Side-chain swaps in a minibinder against 2'-deoxynucleoside 5'-phosphate N-hydrolase 1

Our target was 2'-deoxynucleoside 5'-phosphate N-hydrolase 1 from Amphimedon queenslandica.

Target sequence: MGEATKVFFTHRVSGSPDDNPMEKWYDCIRDTLQTCSVDVSLKKKKKKADRVGLAADQIYYGELESLGSANCLVADVTYPSLGVGYEISFAQNKGYKVVCLFHKTDGRDVDNLSPMIRGATGPGFYVESYETEEDLKKILQSHLV

Starting binder: GKISPEEEVRFNDRLVALIQEMAEILAAEGSEEAAEVYAVMKRAFKKFIKDDVEAAYRLVEDYYPKASPEFREILREFLDIIEEYARKQ

The predicted pose of the binder on its target:
């Protein structure tokens, strides 16, 4: 029996999550990951509220411990984030399966994504765009079930 | 096709639920046969979700006669869902 897929999910952390239109898509991703397989071990993304009172090194090493215990990274790359970019590079260097998800909206598509992500074409590295919840669910199921 | 994206998601979900049930059986039993059944169902699902419905069906159908009675019910349910999908295409 192969090793269980253990997914770390990361996305841009918003200072104002209640006003962030991406939060519903992050919820859809989390919900879908939970239903893909009993073998999927989700590593919870961190909200700013979850980090109150932590020093930067506590956040850094805590995040890397969580990411280092996974074997697959799912990353929302719709809007730029240095932290997400850092985690993608870490996961790729470790040989994880990496699934990057880009939400297409009016005026934005995968061409807006940095070449440092969009140009990664090695085995196990995927960049997927979606528009609907149905698209997103199908993409995740195809990679993770 | 004649199947809406929303209907397709429901078919995918039904197959995934059976795979999850089989994963629980495998975790409880740990037998070589449970692992084989789980692997066959996952391989078939990967064909199914890429619209290779006939290949998905054949993978499970070819295995079915080899399965002990314990696993035939879940495999039959899996095949029935694929058949239902194929009829609606």
């Amino acid at each position: 029996m192969g090793e269980a897929t253990k997914v770390f999910f990361t996305h841009r952390v918003s200072g104002s999550p209640d006003d962030n239109p991406m939060e519903k898509w992050y919820d859809c991703i989390r919900d879908t990951l939970q239903t893909c397989s009993v073998d999927v071990s989700l590593k919870k993304k961190k909200k700013k509220a979850d980090r109150v009172g932590l020093a930067a090194d506590q956040i850094y090493y805590g995040e890397l411990e969580s990411l280092g215990s996974a074997n697959c990274l799912v990353a929302d790359v719709t809007y730029p984030s240095l932290g997400v970019g850092y985690e993608i590079s870490f996961a790729q260097n470790k040989g994880y399966k990496v699934v990057c998800l880009f939400h297409k909206t009016d005026g934005r598509d995968v061409d807006n994504l940095s070449p440092m992500i969009r140009g990664a074409t090695g085995p196990g590295f995927y960049v997927e765009s979606y528009e609907t919840e149905e698209d997103l669910k199908k993409i995740l199921q195809s990679h993770l079930v | 096709g004649k199947i809406s994206p929303e209907e397709e998601v429901r078919f995918n979900d039904r197959l995934v639920a059976l795979i999850q049930e089989m994963a629980e059986i495998l975790a409880a039993e740990g037998s070589e046969e449970a692992a084989e059944v789980y692997a066959v169902m996952k391989r078939a699902f990967k064909k199914f979700i890429k619209d290779d419905v006939e290949a998905a069906y054949r993978l499970v159908e070819d295995y079915y006669p080899k399965a002990s009675p314990e696993f035939r019910e879940i495999l039959r349910e899996f095949l029935d869902i694929i058949e239902e999908y194929a009829r609606k295409q």

Every structure and outcome here was computed, and none has been checked by measurement.

Design 1. We began with E6K, Q20M and A39M. Binder E6 lay against the target's like-charged E134, Q20 hydrogen-bonded to the target's T35 backbone and touched S37, and A39 had no steady partner. Together, these swaps tended to leave predicted binding alone, so the start remained our reference. K6 still touched E134, while M20 rested on target C36. Relieved repulsion may have offset the lost hydrogen bond.

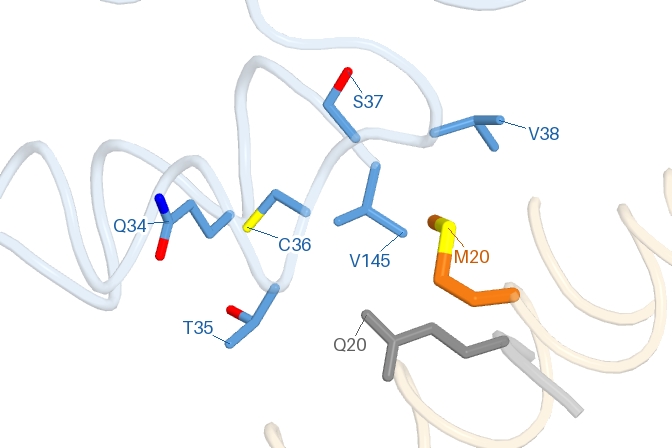
Q20M near target T35, C36 and S37, with the old side chain gray, the new one orange and target residues blue. Here and below, any dashes link polar atoms that lie close in one sampled model; the text counts only contacts that most of the models share.

Design 2. Next came P5E, A23K, I25L and Y38F. In the binder's first helix, P5 touched target E134, A23 touched target V38, and I25 had no regular contact. Y38, in the second helix, hydrogen-bonded to target D39. With these swaps engineered in, the target was predicted to find a far looser partner. No reliable placement emerged. An acid beside E134 and the loss of the tyrosine hydroxyl were both plausible causes.

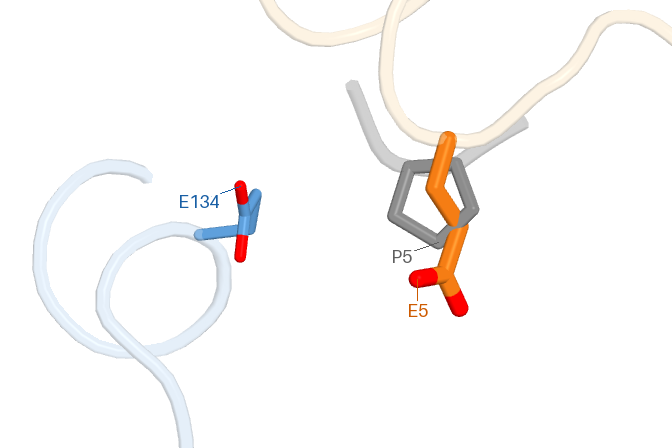
P5E beside target E134, laid onto the reference pose.

Design 3. Here we had P5W, E6R and D13E. Binder P5 and E6 both met target E134, while D13 formed a salt bridge with target K137 and a hydrogen bond with Q141. The predicted binding verdict: greatly worsened. The binder's position became uncertain. Glutamate kept the charge at 13 but may have reached too far, or tryptophan may have crowded the surface.

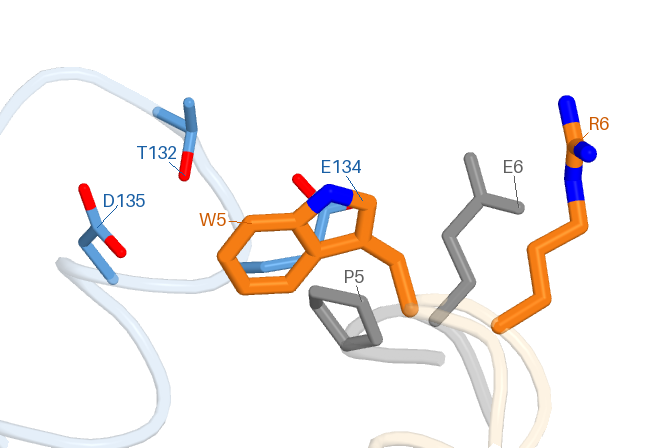
P5W and E6R near target T132, E134 and D135, overlaid on the reference pose.

Design 4. The swaps were E8Q, Y38V and K46D. Binder E8 formed a salt bridge with target K138, Y38 bonded to target D39, and K46, in the second helix, bonded to the target's S142 backbone. Once these were in the sequence, predicted affinity was much lower. No clear complex formed. Glutamine lacks the charge for a salt bridge, and neither valine nor aspartate normally donates a side-chain hydrogen bond, so several links were probably lost together.

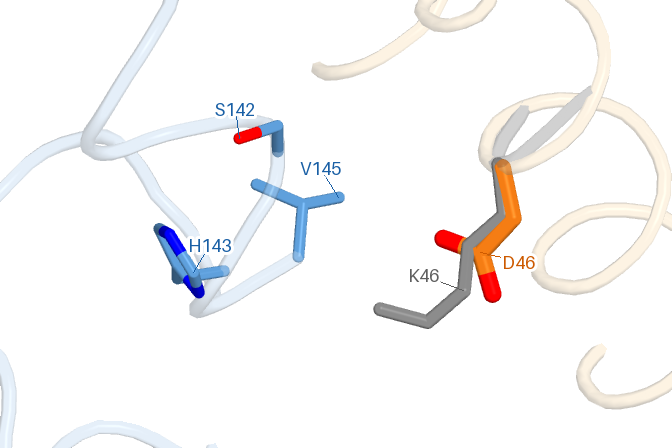
K46D near target S142, H143 and V145, placed on the reference pose.

Design 5. This one combined A23R, K42R, F45H and D51N. Binder A23 touched target V38, and F45 lay against target Q141 and V145. K42 only grazed V145, as the loop residue D51 did target K138. For this binder, the set severely hindered predicted binding. The arrangement was unresolved. Histidine may have been too polar to replace phenylalanine against V145, though the other swaps could have contributed.

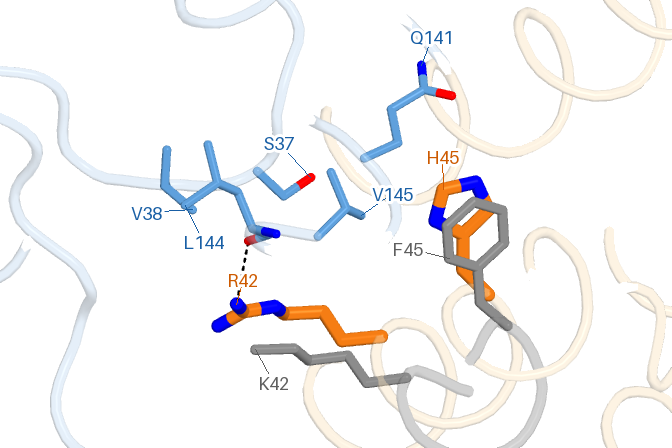
K42R and F45H with target Q141, L144 and V145.

Design 6. Consider P5V, E8R, L26A and Y38M, at binder positions that met the target's E134, K138, M1 and D39, respectively. They tended to worsen predicted binding sharply. The binder found no dependable seat. The charge reversal was a natural suspect, since it put arginine where glutamate had paired with K138.

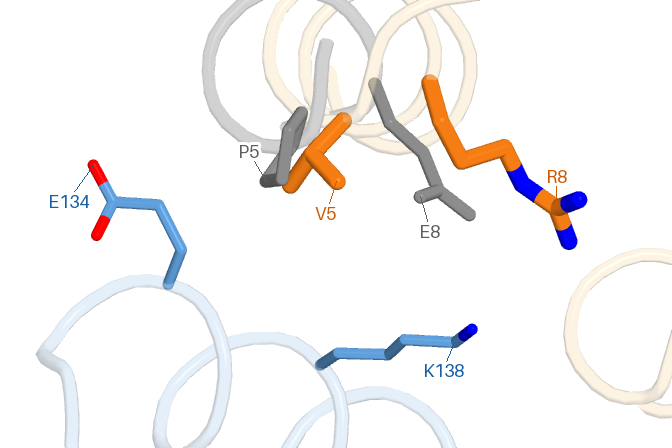
E8R and P5V beside target E134 and K138.

Design 7. We then had I19A and K46R. Binder I19 brushed target V145, and K46 bonded to the target's S142 backbone. With this pair built in, the target was expected to find a much looser partner. The docking was uncertain, and the old contacts did not readily explain so large a loss. Perhaps arginine fitted poorly, or isoleucine had supported the binder's own fold.

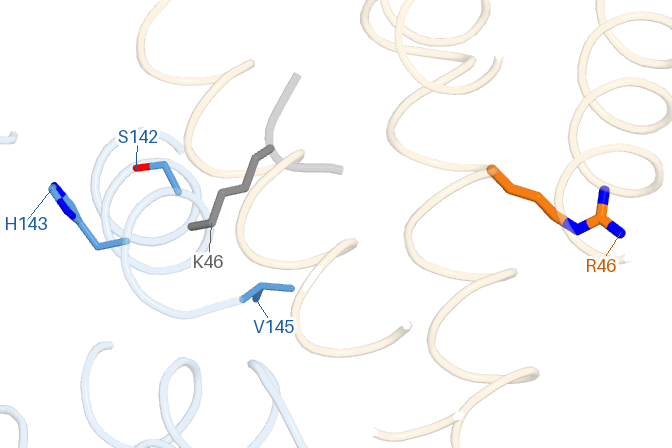
K46R near target S142, H143 and V145, laid onto the reference pose.

Design 8. The swaps were K46Q, A56S and Y85F. Binder K46 made that S142 backbone bond, while A56 and Y85, in the third and fourth helices, had no steady target contact. The computed binding verdict: improved, and this became the reference. Q46 kept the bond and also packed against S142. Binder D51 gained a salt bridge with target K138, while E8 stopped packing there. A neutral amide may have suited this spot better than a long cation, although Q46 was not tested alone.

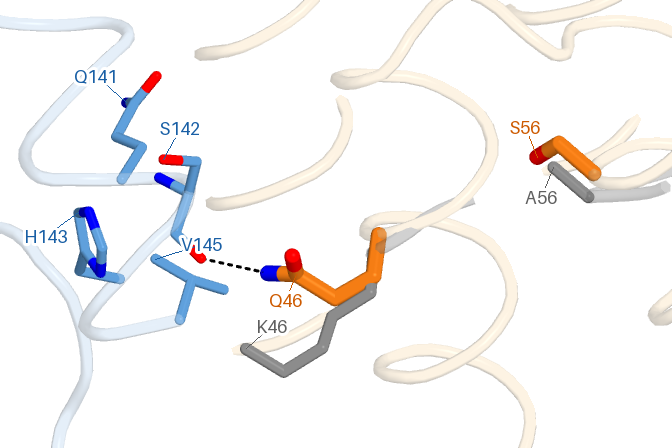
K46Q and A56S, shown with target Q141, S142, H143 and V145.

Design 9. Next were P5K, Q20L, A23S and F45E. Binder P5 touched target E134, Q20 bonded to the target's T35 backbone, A23 met target V38, and F45 covered target Q141 and V145. Once these were in place, expected affinity was far lower. No trustworthy complex emerged. Burying an acid against V145 seemed the likeliest cost, since methionine had already replaced Q20 without such a collapse.

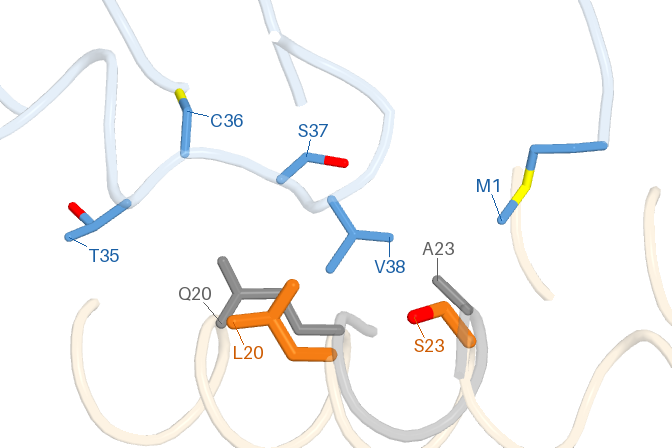
Q20L and A23S near target T35, S37 and V38, overlaid on the reference pose.

Design 10. This design carried N12Y, D13N and A23E. Binder N12 skimmed target Q141, D13 engaged target K137 and Q141, and A23 touched target V38. For this binder, the trio strongly hindered modelled binding. Its orientation was left in doubt. Asparagine preserved the shape of D13 without its charge, which suggested that the salt bridge mattered, though the two larger side chains may also have interfered.

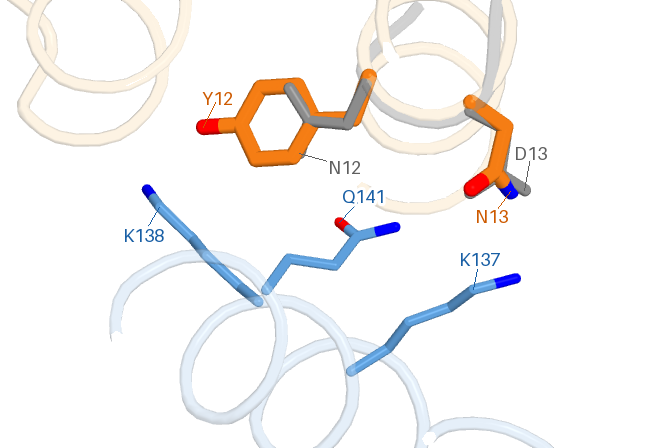
D13N and N12Y near target K137, K138 and Q141, placed on the reference pose.

Design 11. Consider E6K, V9A and I25M. Binder E6 sat against the acidic target E134, V9 touched E134 and K137, and I25 had no lasting contact. These swaps tended to improve predicted binding, giving us a new reference. K6 and A9 only brushed E134. Binder V16 gained packing on target Q141, as did I19 on V145, while the D51 salt bridge disappeared. Since E6K had brought no net gain in design 1, the smaller residue at 9 may have helped by letting the helix settle differently.

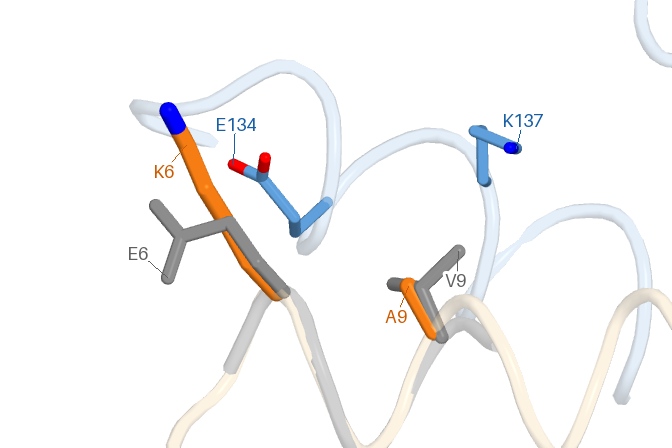
V9A and E6K beside target E134 and K137.

Design 12. The pair here was P5K and I74V. Binder P5 now just grazed target E134, and I74, in the fourth helix, had no regular target partner. With both engineered in, the target was predicted to find a tighter partner, and we carried them forward. K5 lay against E134 and formed a salt bridge with target D135, while V74 gained no contact. Lysine plausibly suited this acidic patch. Its presence in design 9 suggested that other swaps, or the earlier background, had caused that loss.

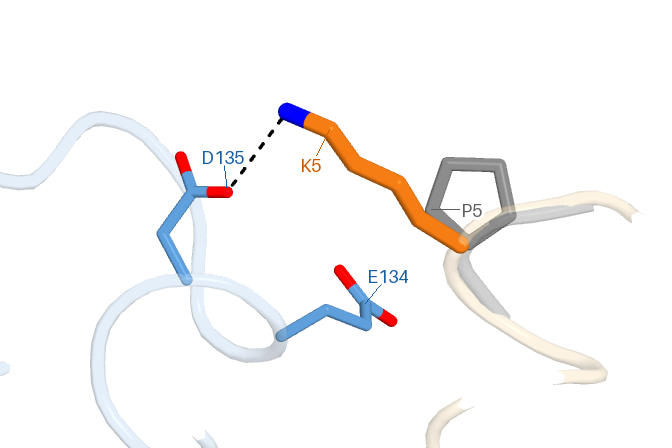
P5K with target E134 and D135.

Design 13. We moved to K6Q, D13E, K42R and I49K. Binder K6 touched target E134, D13 held target K137 and Q141, and K42 brushed target V145. I49, in the second helix, nestled against target K138, Q141 and S142. The predicted binding verdict: much worsened. No convincing placement remained. Lysine at 49 would have traded hydrophobic packing for a like charge beside K138, and D13E was again under suspicion.

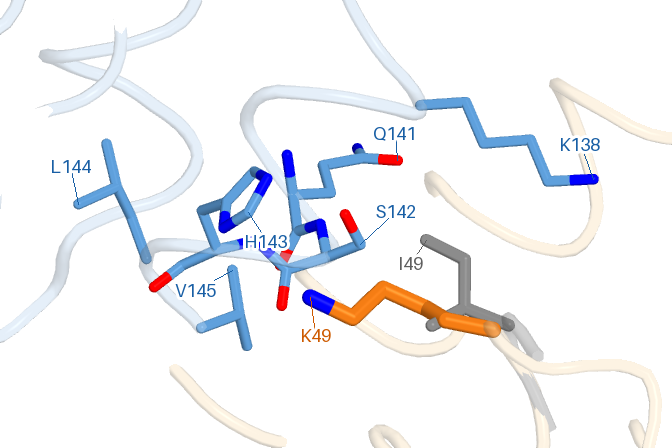
I49K near target K138, Q141 and S142, laid onto the reference pose.

Design 14. The swaps were E24A, K42R, K50R and E70K. Of these binder residues, only K42 had even a light contact, with target V145. Once they were in the sequence, predicted affinity was higher, and this became the reference. R42 hydrogen-bonded to the V145 backbone, R50 skimmed target S142, and A24 and K70 had no steady partners. Arginine's broad set of hydrogen-bond donors may have suited the end of the target chain. If so, it had not outweighed the accompanying swaps in designs 5 and 13.

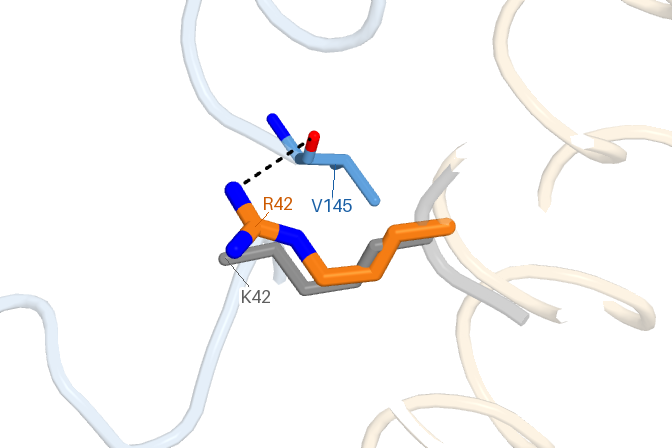
K42R beside target V145.

Design 15. Next came V16W, A27W and Q46M. Binder V16 rested on target Q141 and V145, and A27 had no stable contact. Q46 packed against target S142 and now bonded to the backbones of both S142 and V145. For this binder, the set greatly hindered predicted binding. The complex was poorly defined. Tryptophan may have overfilled the space at 16, and methionine could not supply glutamine's hydrogen bonds.

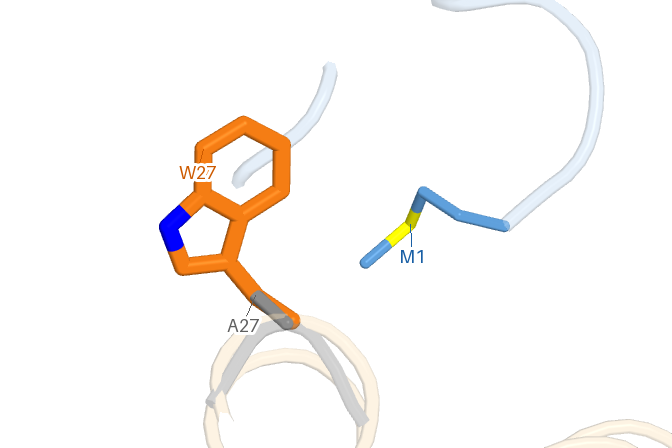
A27W near target M1, overlaid on the reference pose.

Design 16. Consider D13P, A23S, L26M and D51R. Binder D13 still engaged target K137 and Q141, A23 and L26 no longer had steady contacts, and D51 grazed target K138. These swaps tended to worsen computed binding drastically. The binder could not be placed reliably. Proline probably both removed the salt bridge and disturbed the first helix, while R51 may have repelled K138.

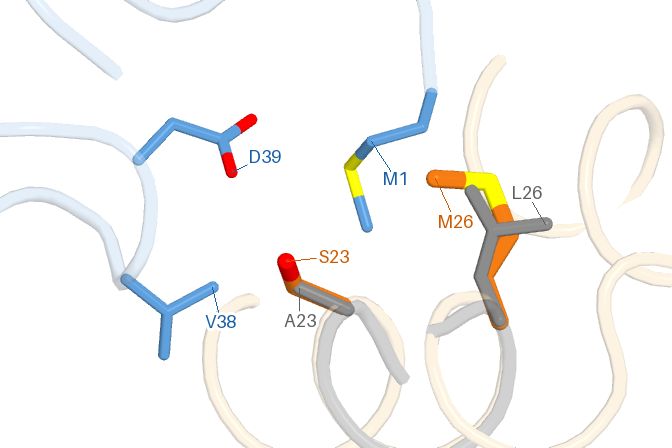
A23S and L26M near target M1, V38 and D39, placed on the reference pose.

Design 17. Here we had K6R, Q20I and F45L. Binder K6 brushed target E134, Q20 bonded to the target's T35 backbone and touched S37, and F45 lay on target Q141 and V145. With these built in, the target was predicted to find a far looser partner. No settled arrangement appeared. Leucine may have covered too little of the ring's surface, or branched isoleucine may have fitted at 20 less well than flexible methionine.

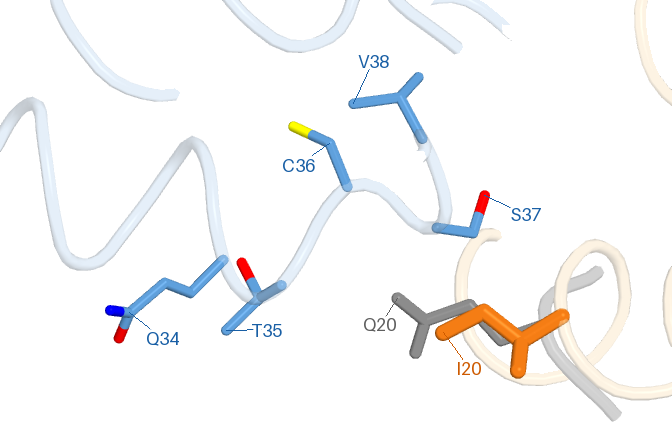
Q20I with target Q34, T35, C36, S37 and V38.

The best binder was design 14, which accumulated the swaps of designs 8, 11, 12 and 14. Its predicted binding was far better than the start's, and its interface was modelled with confidence.

Final sequence: GKISKKEEARFNDRLVALIQEMAAMLAAEGSEEAAEVYAVMRRAFQKFIRDDVEASYRLVEDYYPKASPKFREVLREFLDIIEEFARKQ

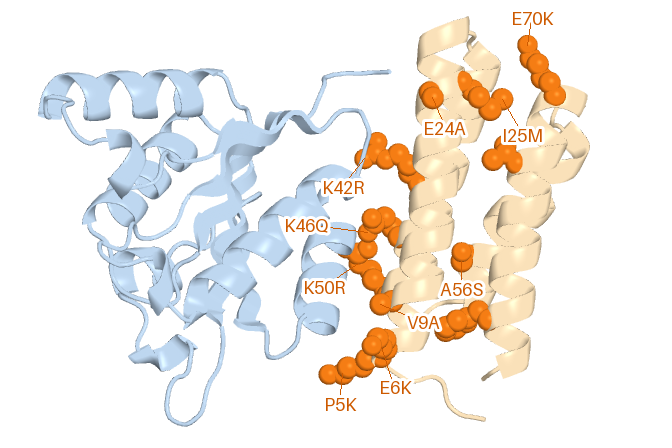
The final complex, with the target pale blue, the binder pale orange and the side chains that differ from the start as orange spheres.

So what did this target want? The predictions favored the binder's first two helices lying against the target's C-terminal end, with complementary charges along the way: K5 at the target's acidic E134 and D135, E8 at its K138, and D13 at its K137 and Q141. Hydrophobic V16, I19, F45 and I49 covered the target's K138, Q141, S142 and V145. Hydrogen-bond donors met the target backbone, with Q20 at T35, R42 at V145, and Q46 at S142 and V145. A small residue at 9 also appeared acceptable.

The predictions argued against like charges facing those target residues, against added bulk or charge in the hydrophobic patch, and against replacing D13 or F45, even conservatively. Because the swaps always came in groups, each of these preferences remained an inference.